User: The target is a DUF2478 domain-containing protein from Bradyrhizobium, possibly just one domain of it: MSCPILAALVYNEQAYPDDILKEVVDRCRARGFRLAGVVQHRSREAGHRCDMLLEDLATGQQSSIFAGRGRGAKGCQLDQDAMLQVVSQIEQALKGNPKLLILNKFGKVEAEGAGMRDLIAKAAWMGIPAIVGVPVCNLHAWREFAGELSAELHDSRDVEGWLVRTVSGTPLEKAAMMDPPP

The starting design is a 65-residue minibinder: MMRPEPIRIRVRGQLFSVKIYPNSNGSHNVIAQDDGDLDGVPLFRVEKSDDLEYSIKRVIERYLQ

Co-folded model of the target and the binder:
Amino acid sequence: MSCPILAALVYNEQAYPDDILKEVVDRCRARGFRLAGVVQHRSREAGHRCDMLLEDLATGQQSSIFAGRGRGAKGCQLDQDAMLQVVSQIEQALKGNPKLLILNKFGKVEAEGAGMRDLIAKAAWMGIPAIVGVPVCNLHAWREFAGELSAELHDSRDVEGWLVRTVSGTPLEKAAMMDPPP
Amino acid sequence: MMRPEPIRIRVRGQLFSVKIYPNSNGSHNVIAQDDGDLDGVPLFRVEKSDDLEYSIKRVIERYLQ
């Protein structure tokens, strides 16, 4: 049976899978694949909970989409204009028919029907595979949204299997995983 | 990779290309696009019904408002 074109990389909130997503990016780029989407980077500086940056995978541009409130602030405040700019850049990259869309998180905004949700649908429409980080607390909302269009991946082995089937080749021939020379 | 062929559905005089993805419980996931415009209706789910096309049209009508 065909592999689902969408994939949730399911994670516990305390253990965001940044190493897995970085490896996906690195391996895809080593094979010359064009990518769309964003990956997140976090500072571990004390006192700042909202210092996440998104790196656009087509341009390399880094954007801050959360406003910090300084020390003692509770929660993060989404910068709506910054988010719209990030979404617009990803949408533009999708027009170039990339090999894969990577989104850092199906968060509360997406679970509520907004944010990057429409980008996922657009990728699926275009036949572009998409992998999205999905925290367990939003997995029910993801399943309502994506249904059986989505695989659910839990570790790097699941991700590798999905990538081979949806991005790099046919089910009868596995793409060789190559270690790039330093 | 298996991909459904789009079908054409007219809603309020506008033509949409629609891809329908069945789920095992009888519901369907649906992506609808205004022809030539990628800002069309996003991915949505339609519950099991006796008239799937009608159910899809009603969801698209809400997006057109």

How does it sit?

Reply: All structures and outcomes here are computed predictions, not assay results. The binder lays three strands against the target. Its Ser17, Lys19, Ile31 and Gln33 gather around the target's helical Trp125, while its Leu43 rests on the target's Ala121, Phe145 and Leu149. Binder Asn23 and Ser24 hydrogen-bond to Glu148 in a target loop, and binder Arg45 forms a salt bridge with target Glu144.

User: Taking that as the baseline, is predicted binding lower or higher after I31V?

Reply: Lower. On the binder's third strand, Ile31 packs against the target's Ala124 and Trp125. Valine is one carbon shorter and may cover them less well, though the variant has no reliable pose to confirm that.

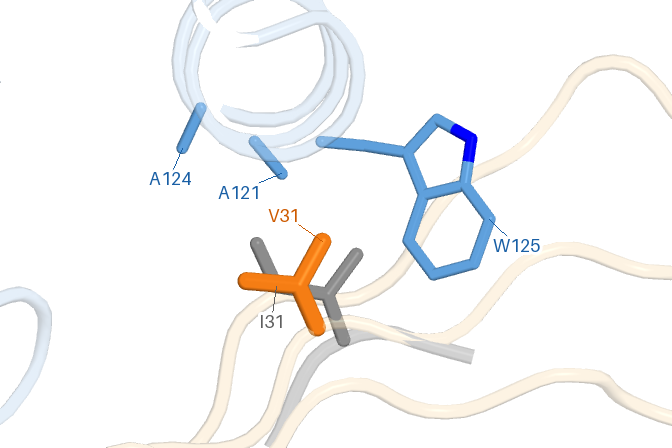
I31V beside target Ala121, Ala124 and Trp125, with the old side chain gray, the new one orange and target residues blue. Each close-up shows one of several predicted models, with close polar atoms joined by dashes; the text follows the consensus of the predictions, so the two can differ.

User: N23Q: keep or toss, binding-wise?

Reply: Toss; predicted binding worsens. Asn23, on the second strand, lies against target Glu148 and hydrogen-bonds to its backbone. Glutamine carries the same amide one carbon farther out, which might disturb that bond, but its placement is uncertain.

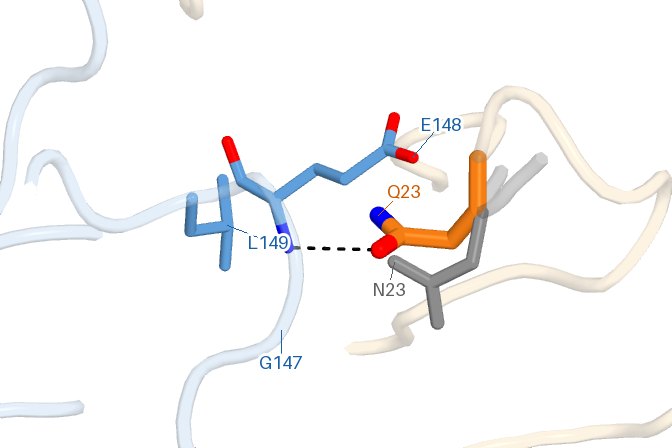
N23Q with target Gly147, Glu148 and Leu149.

User: Choose one label for R3Y, V18I and L43E together: beneficial, detrimental or neutral.

Reply: Detrimental, as modelled, with no dependable pose. In the baseline, the binder's loop residue Arg3 bonds to the backbone of target Gly127, Val18 grazes target Trp125, and Leu43 on the fourth strand covers a hydrophobic patch. Putting a charge on that patch is a plausible cost, but this round cannot separate the swaps.

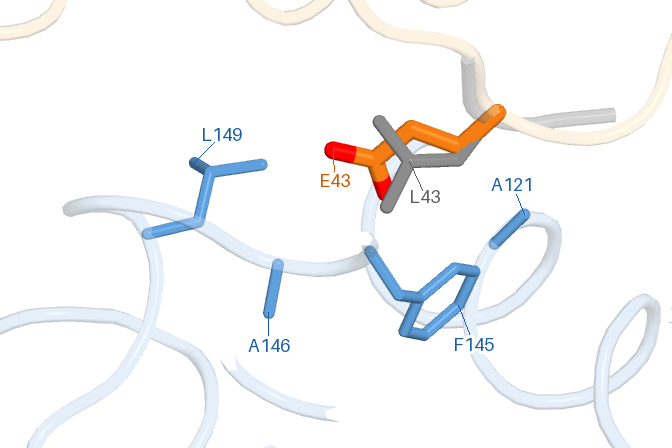
L43E laid onto the earlier design's pose, with target Ala121, Phe145, Ala146 and Leu149.

User: Does the variant with R3S, Y21F and N23E gain or lose affinity for the target?

Reply: It gains predicted affinity and becomes the baseline. Ser3 gives up the bond to target Gly127 and makes no lasting contact. On the second strand, Phe21 packs against target Leu149 as tyrosine did, minus the hydroxyl, and Glu23 keeps asparagine's packing and backbone bond with target Glu148. These contacts don't explain the gain, and no single swap can take the credit.

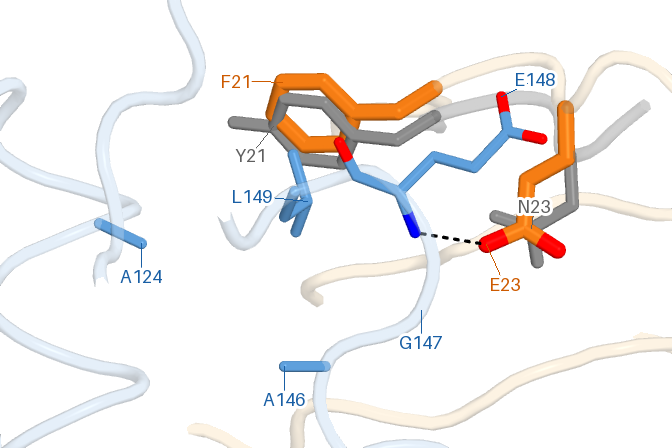
N23E and Y21F with target Ala124 and the stretch from Ala146 to Leu149.

User: What would you expect from F21I, I31R and L43T together?

Reply: Expect much weaker binding, with no credible pose. The three original side chains form a nonpolar face against the target's Ala121, Ala124, Trp125, Phe145 and Leu149. Removing a ring, adding a charge and shortening leucine to polar threonine probably spoils that face, though each swap's share is unknown.

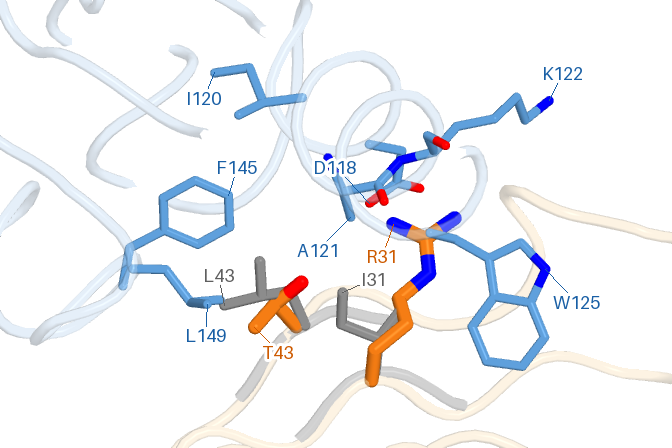
L43T and I31R laid onto the earlier design's pose, with target residues including Ala121, Trp125, Phe145 and Leu149.

User: Tell me whether I31L affects how the binder binds.

Reply: It doesn't appear to change predicted binding. Leucine keeps isoleucine's contacts with target Ala124 and Trp125 and also reaches Ala121. An equally large hydrophobic side chain seems to serve equally well, so Ile31 stays.

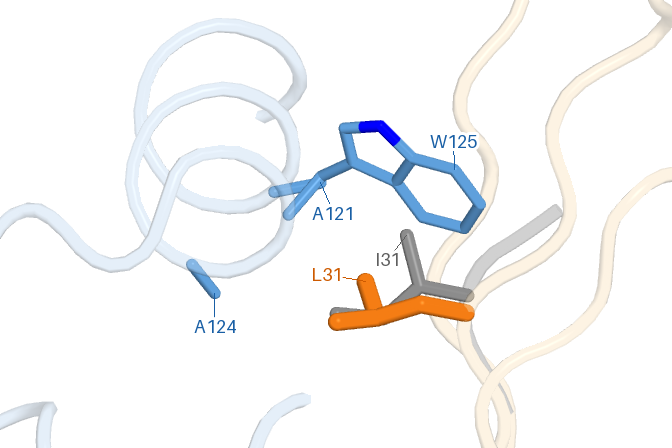
I31L with target Ala121, Ala124 and Trp125.

User: Is binding lower or higher after M1S?

Reply: Neither; it is predicted to be essentially the same. In this baseline, the binder's terminal Met1 hydrogen-bonds through its backbone to target Ser2 and Cys3. Serine holds neither bond, while binder Leu38 gains a backbone bond to target Lys122. The terminal contacts look dispensable, and the baseline stands.

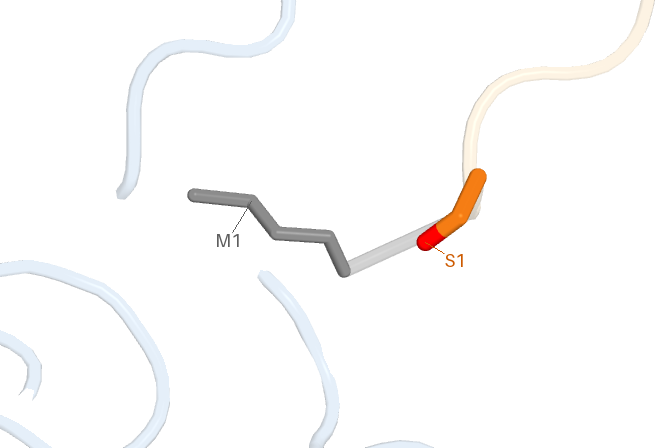
M1S, with the old binder laid onto the new pose and no target residue near enough to draw.

User: I31V on the present baseline: keep or toss?

Reply: Either; computed binding is about the same, so Ile31 remains. Valine retains target Trp125 but loses Ala124, and binder Asp39 no longer sits near the like charge of target Glu91. This swap hurt the starting design, so its cost apparently depends on the rest of the binder.

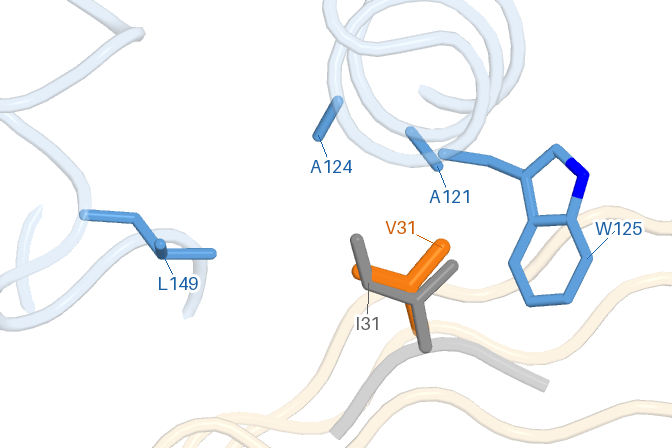
I31V with target Ala121, Ala124, Trp125 and Leu149.

User: Which label fits V18I: beneficial, detrimental or neutral?

Reply: Neutral, by prediction, and it is not carried forward. Either side chain at this second-strand position only brushes target Trp125, so the extra carbon has little to work with. That makes V18I a less likely culprit in the third round, although the baseline differed then.

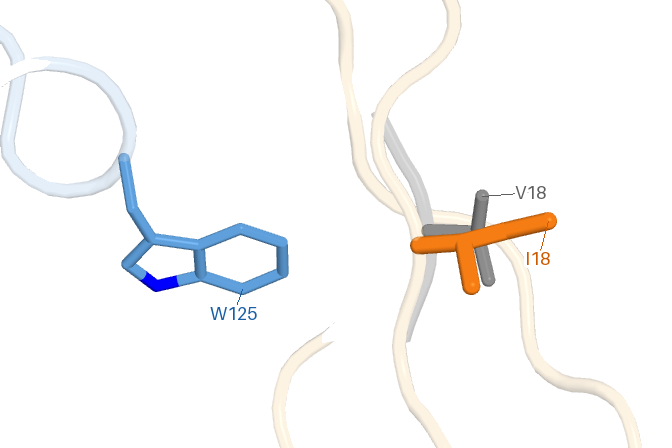
V18I near target Trp125.

User: Does the S17W variant gain or lose affinity?

Reply: Neither; predicted affinity is essentially unchanged. Ser17, on the second strand, already touches target Trp125, and the much larger tryptophan packs against the same residue. Binder Leu38 picks up a backbone bond to target Lys122, but the added bulk brings no evident benefit. Serine stays.

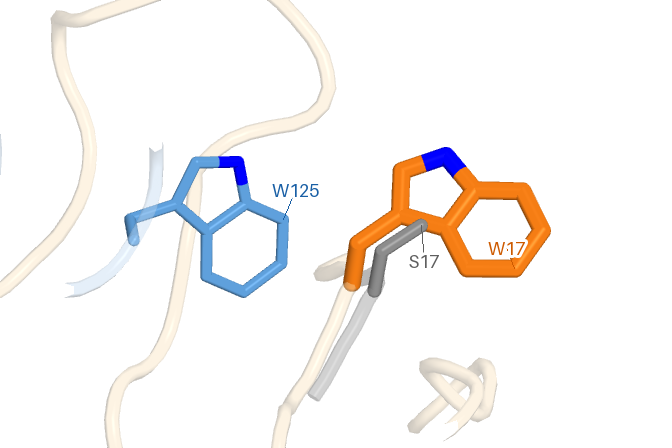
S17W beside target Trp125.

User: What would you expect if K19N were applied?

Reply: Expect far weaker binding. Lys19, also on the second strand, does two jobs: it packs against target Trp125 and hydrogen-bonds to that residue's backbone. Lysine's long carbon chain and terminal amine suit this pairing. Asparagine is probably too short to do both, and the variant finds no convincing pose.

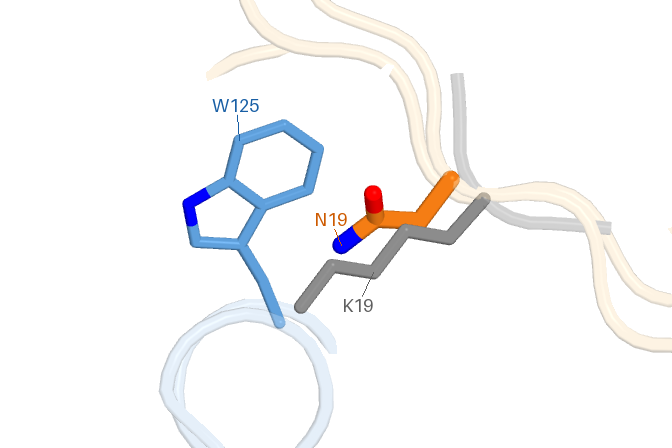
K19N beside target Trp125.

User: Do M1S, S17N and F21Y together affect binding?

Reply: They don't appear to in the predictions, so the baseline holds. Ser1 keeps only the backbone bond to target Cys3, Asn17 still touches target Trp125, and Tyr21 still packs on target Leu149. Binder Leu38 gains its bond to target Lys122, while binder Leu43 loses touch with Leu149. Either aromatic ring seems acceptable at 21, at least in this combination.

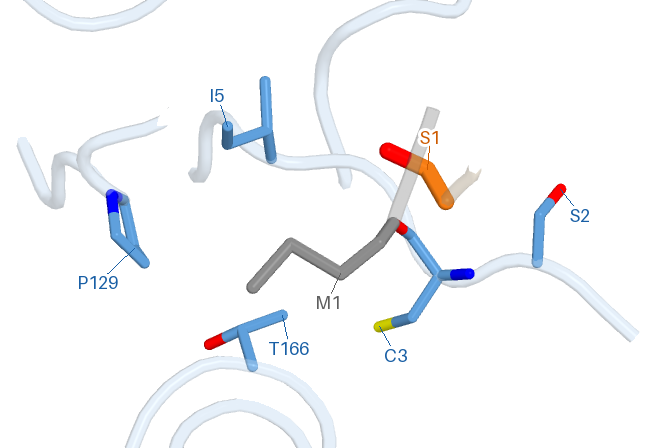
M1S with target Ser2, Cys3, Ile5, Pro129 and Thr166.

User: Is binding lower or higher after S24D?

Reply: Lower, as computed. Ser24, in a binder loop, hydrogen-bonds to target Glu148 through both backbone and side chain. Aspartate keeps only the backbone bond and sets a negative charge beside that glutamate. Binder Glu23 now lies near the same charge, and binder Leu43 slips off target Leu149. Trading a hydrogen bond for repulsion is the likely cause.

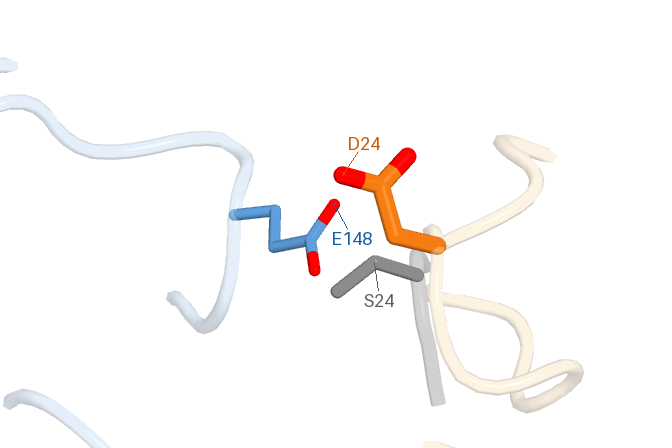
S24D beside target Glu148.

User: N29R: keep or toss?

Reply: Keep; predicted binding improves greatly, and this is the new baseline. On the third strand, Asn29 bonds to the backbone of target Phe145 and touches Leu149. Arginine bonds to the backbone of target Glu144 and packs against both Ala146 and Leu149. Binder Arg45 loses its packing on Glu144. Arginine's reach and positive charge probably suit the backbone carbonyls at the end of this target helix, in an acidic neighbourhood.

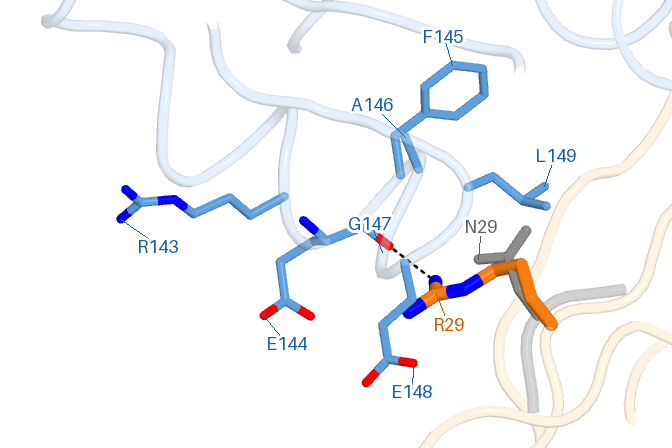
N29R with the target stretch from Arg143 to Leu149.

User: Choose a label for E23D: beneficial, detrimental or neutral.

Reply: Detrimental in the model. Aspartate still lies against target Glu148, close to its like charge, but loses the backbone hydrogen bond that Glu23 makes. A new bond from binder Arg29 to the backbone of target Arg143 does not make up for it. The lost bond may matter, but length alone is no explanation, since the equally short asparagine made it.

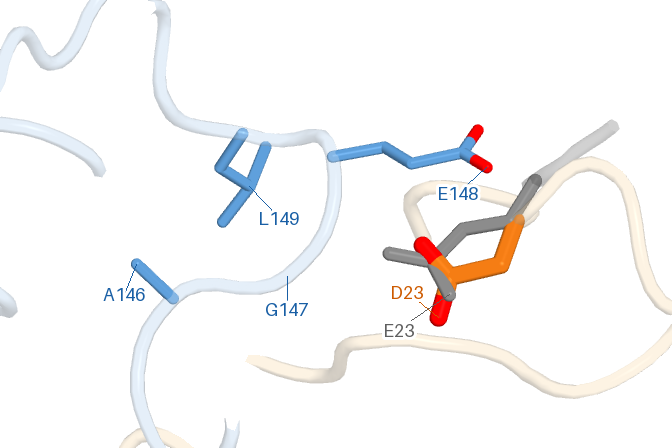
E23D with target Ala146, Gly147, Glu148 and Leu149.

User: Does the P42F variant gain or lose affinity?

Reply: It is predicted to gain affinity, and it takes over as the baseline. Pro42, on the fourth strand, has no stable target contact, and phenylalanine only skims target Ala121. More changes nearby: binder Ile31 reaches target Leu149, binder Val41 packs on target Trp125, and binder Asp39 forms a salt bridge with target Lys122, although binder Gln33 loses a hydrogen bond to Trp125. Proline fits poorly in strands, so replacing it may help the neighbouring residues settle onto the target.

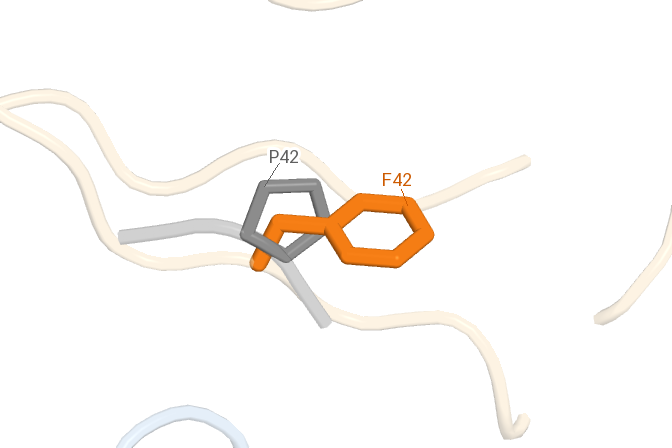
P42F, with no target residue near enough to draw.

User: What would you expect from L43E alone?

Reply: Expect much weaker binding. Leu43 packs against target Ala121, Phe145 and Leu149. Glutamate keeps only Phe145 and forms a salt bridge with target Arg117. Binder Ile31 loses Leu149 and binder Asp39 loses its bridge to target Lys122, while binder Met1 picks up target Thr166. A new charge pair seems poor compensation for hydrophobic packing, which fits both earlier setbacks involving a polar residue at 43.

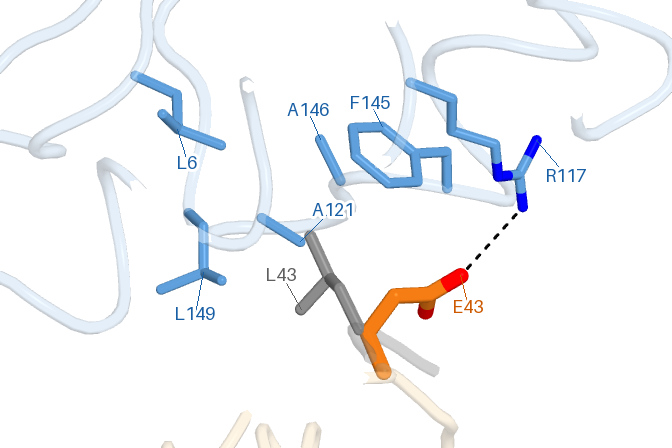
L43E with target Leu6, Arg117, Ala121, Phe145, Ala146 and Leu149.

User: Tell me whether E23L affects binding.

Reply: It seems to: predicted binding weakens sharply, and no trustworthy pose emerges. Leucine's side chain cannot reproduce a hydrogen bond like the one from Glu23 to the backbone of target Glu148, which may explain the loss. Polarity alone is not enough, however, because glutamine and aspartate also fell behind their baselines.

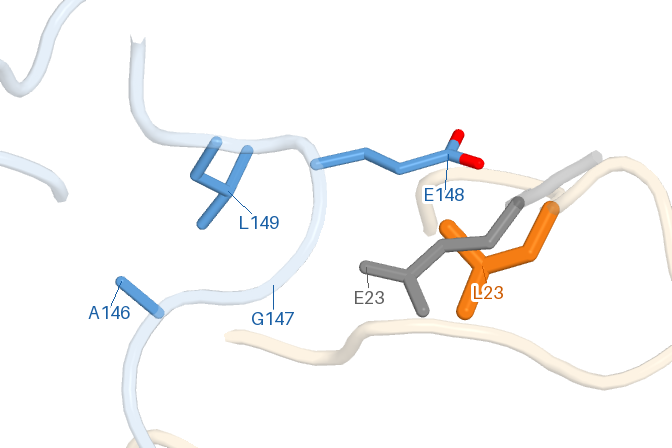
E23L with target Ala146, Gly147, Glu148 and Leu149.

User: Which design comes out best overall?

Reply: The one carrying R3S, Y21F, N23E, N29R and P42F: MMSPEPIRIRVRGQLFSVKIFPESNGSHRVIAQDDGDLDGVFLFRVEKSDDLEYSIKRVIERYLQ

It is predicted to bind far better than the start, with a confidently modelled interface.

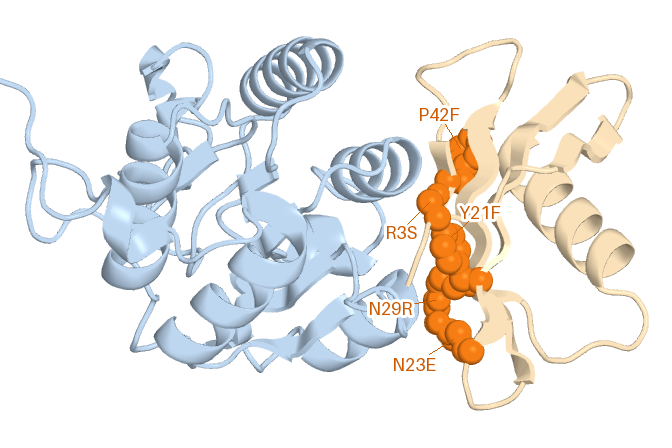
The final complex, with the target pale blue, the binder pale orange and side chains that differ from the start as orange spheres.

User: So what does this target want from a binder?

Reply: The predictions favor a nonpolar face over the target's Ala121, Ala124, Trp125, Phe145 and Leu149. On the binder, that means leucine at 43, isoleucine or leucine at 31 and an aromatic ring at 21, with Val41 alongside. Phenylalanine does better than proline at 42, apparently indirectly.

Around that face, they favor polar side chains that reach the target's backbone: Lys19 to Trp125, Arg29 to Glu144 and Phe145, and Glu23 to Glu148. Binder Ser24 also bonds to Glu148, while binder Asp39 and Arg45 pair with target Lys122 and Glu144. Binder positions 1, 17 and 18 tolerate the swaps tried without gaining from them.

The predictions argue against a charge like glutamate at 43, a short side chain like asparagine at 19, an acid at 24, and glutamine, aspartate or leucine at 23.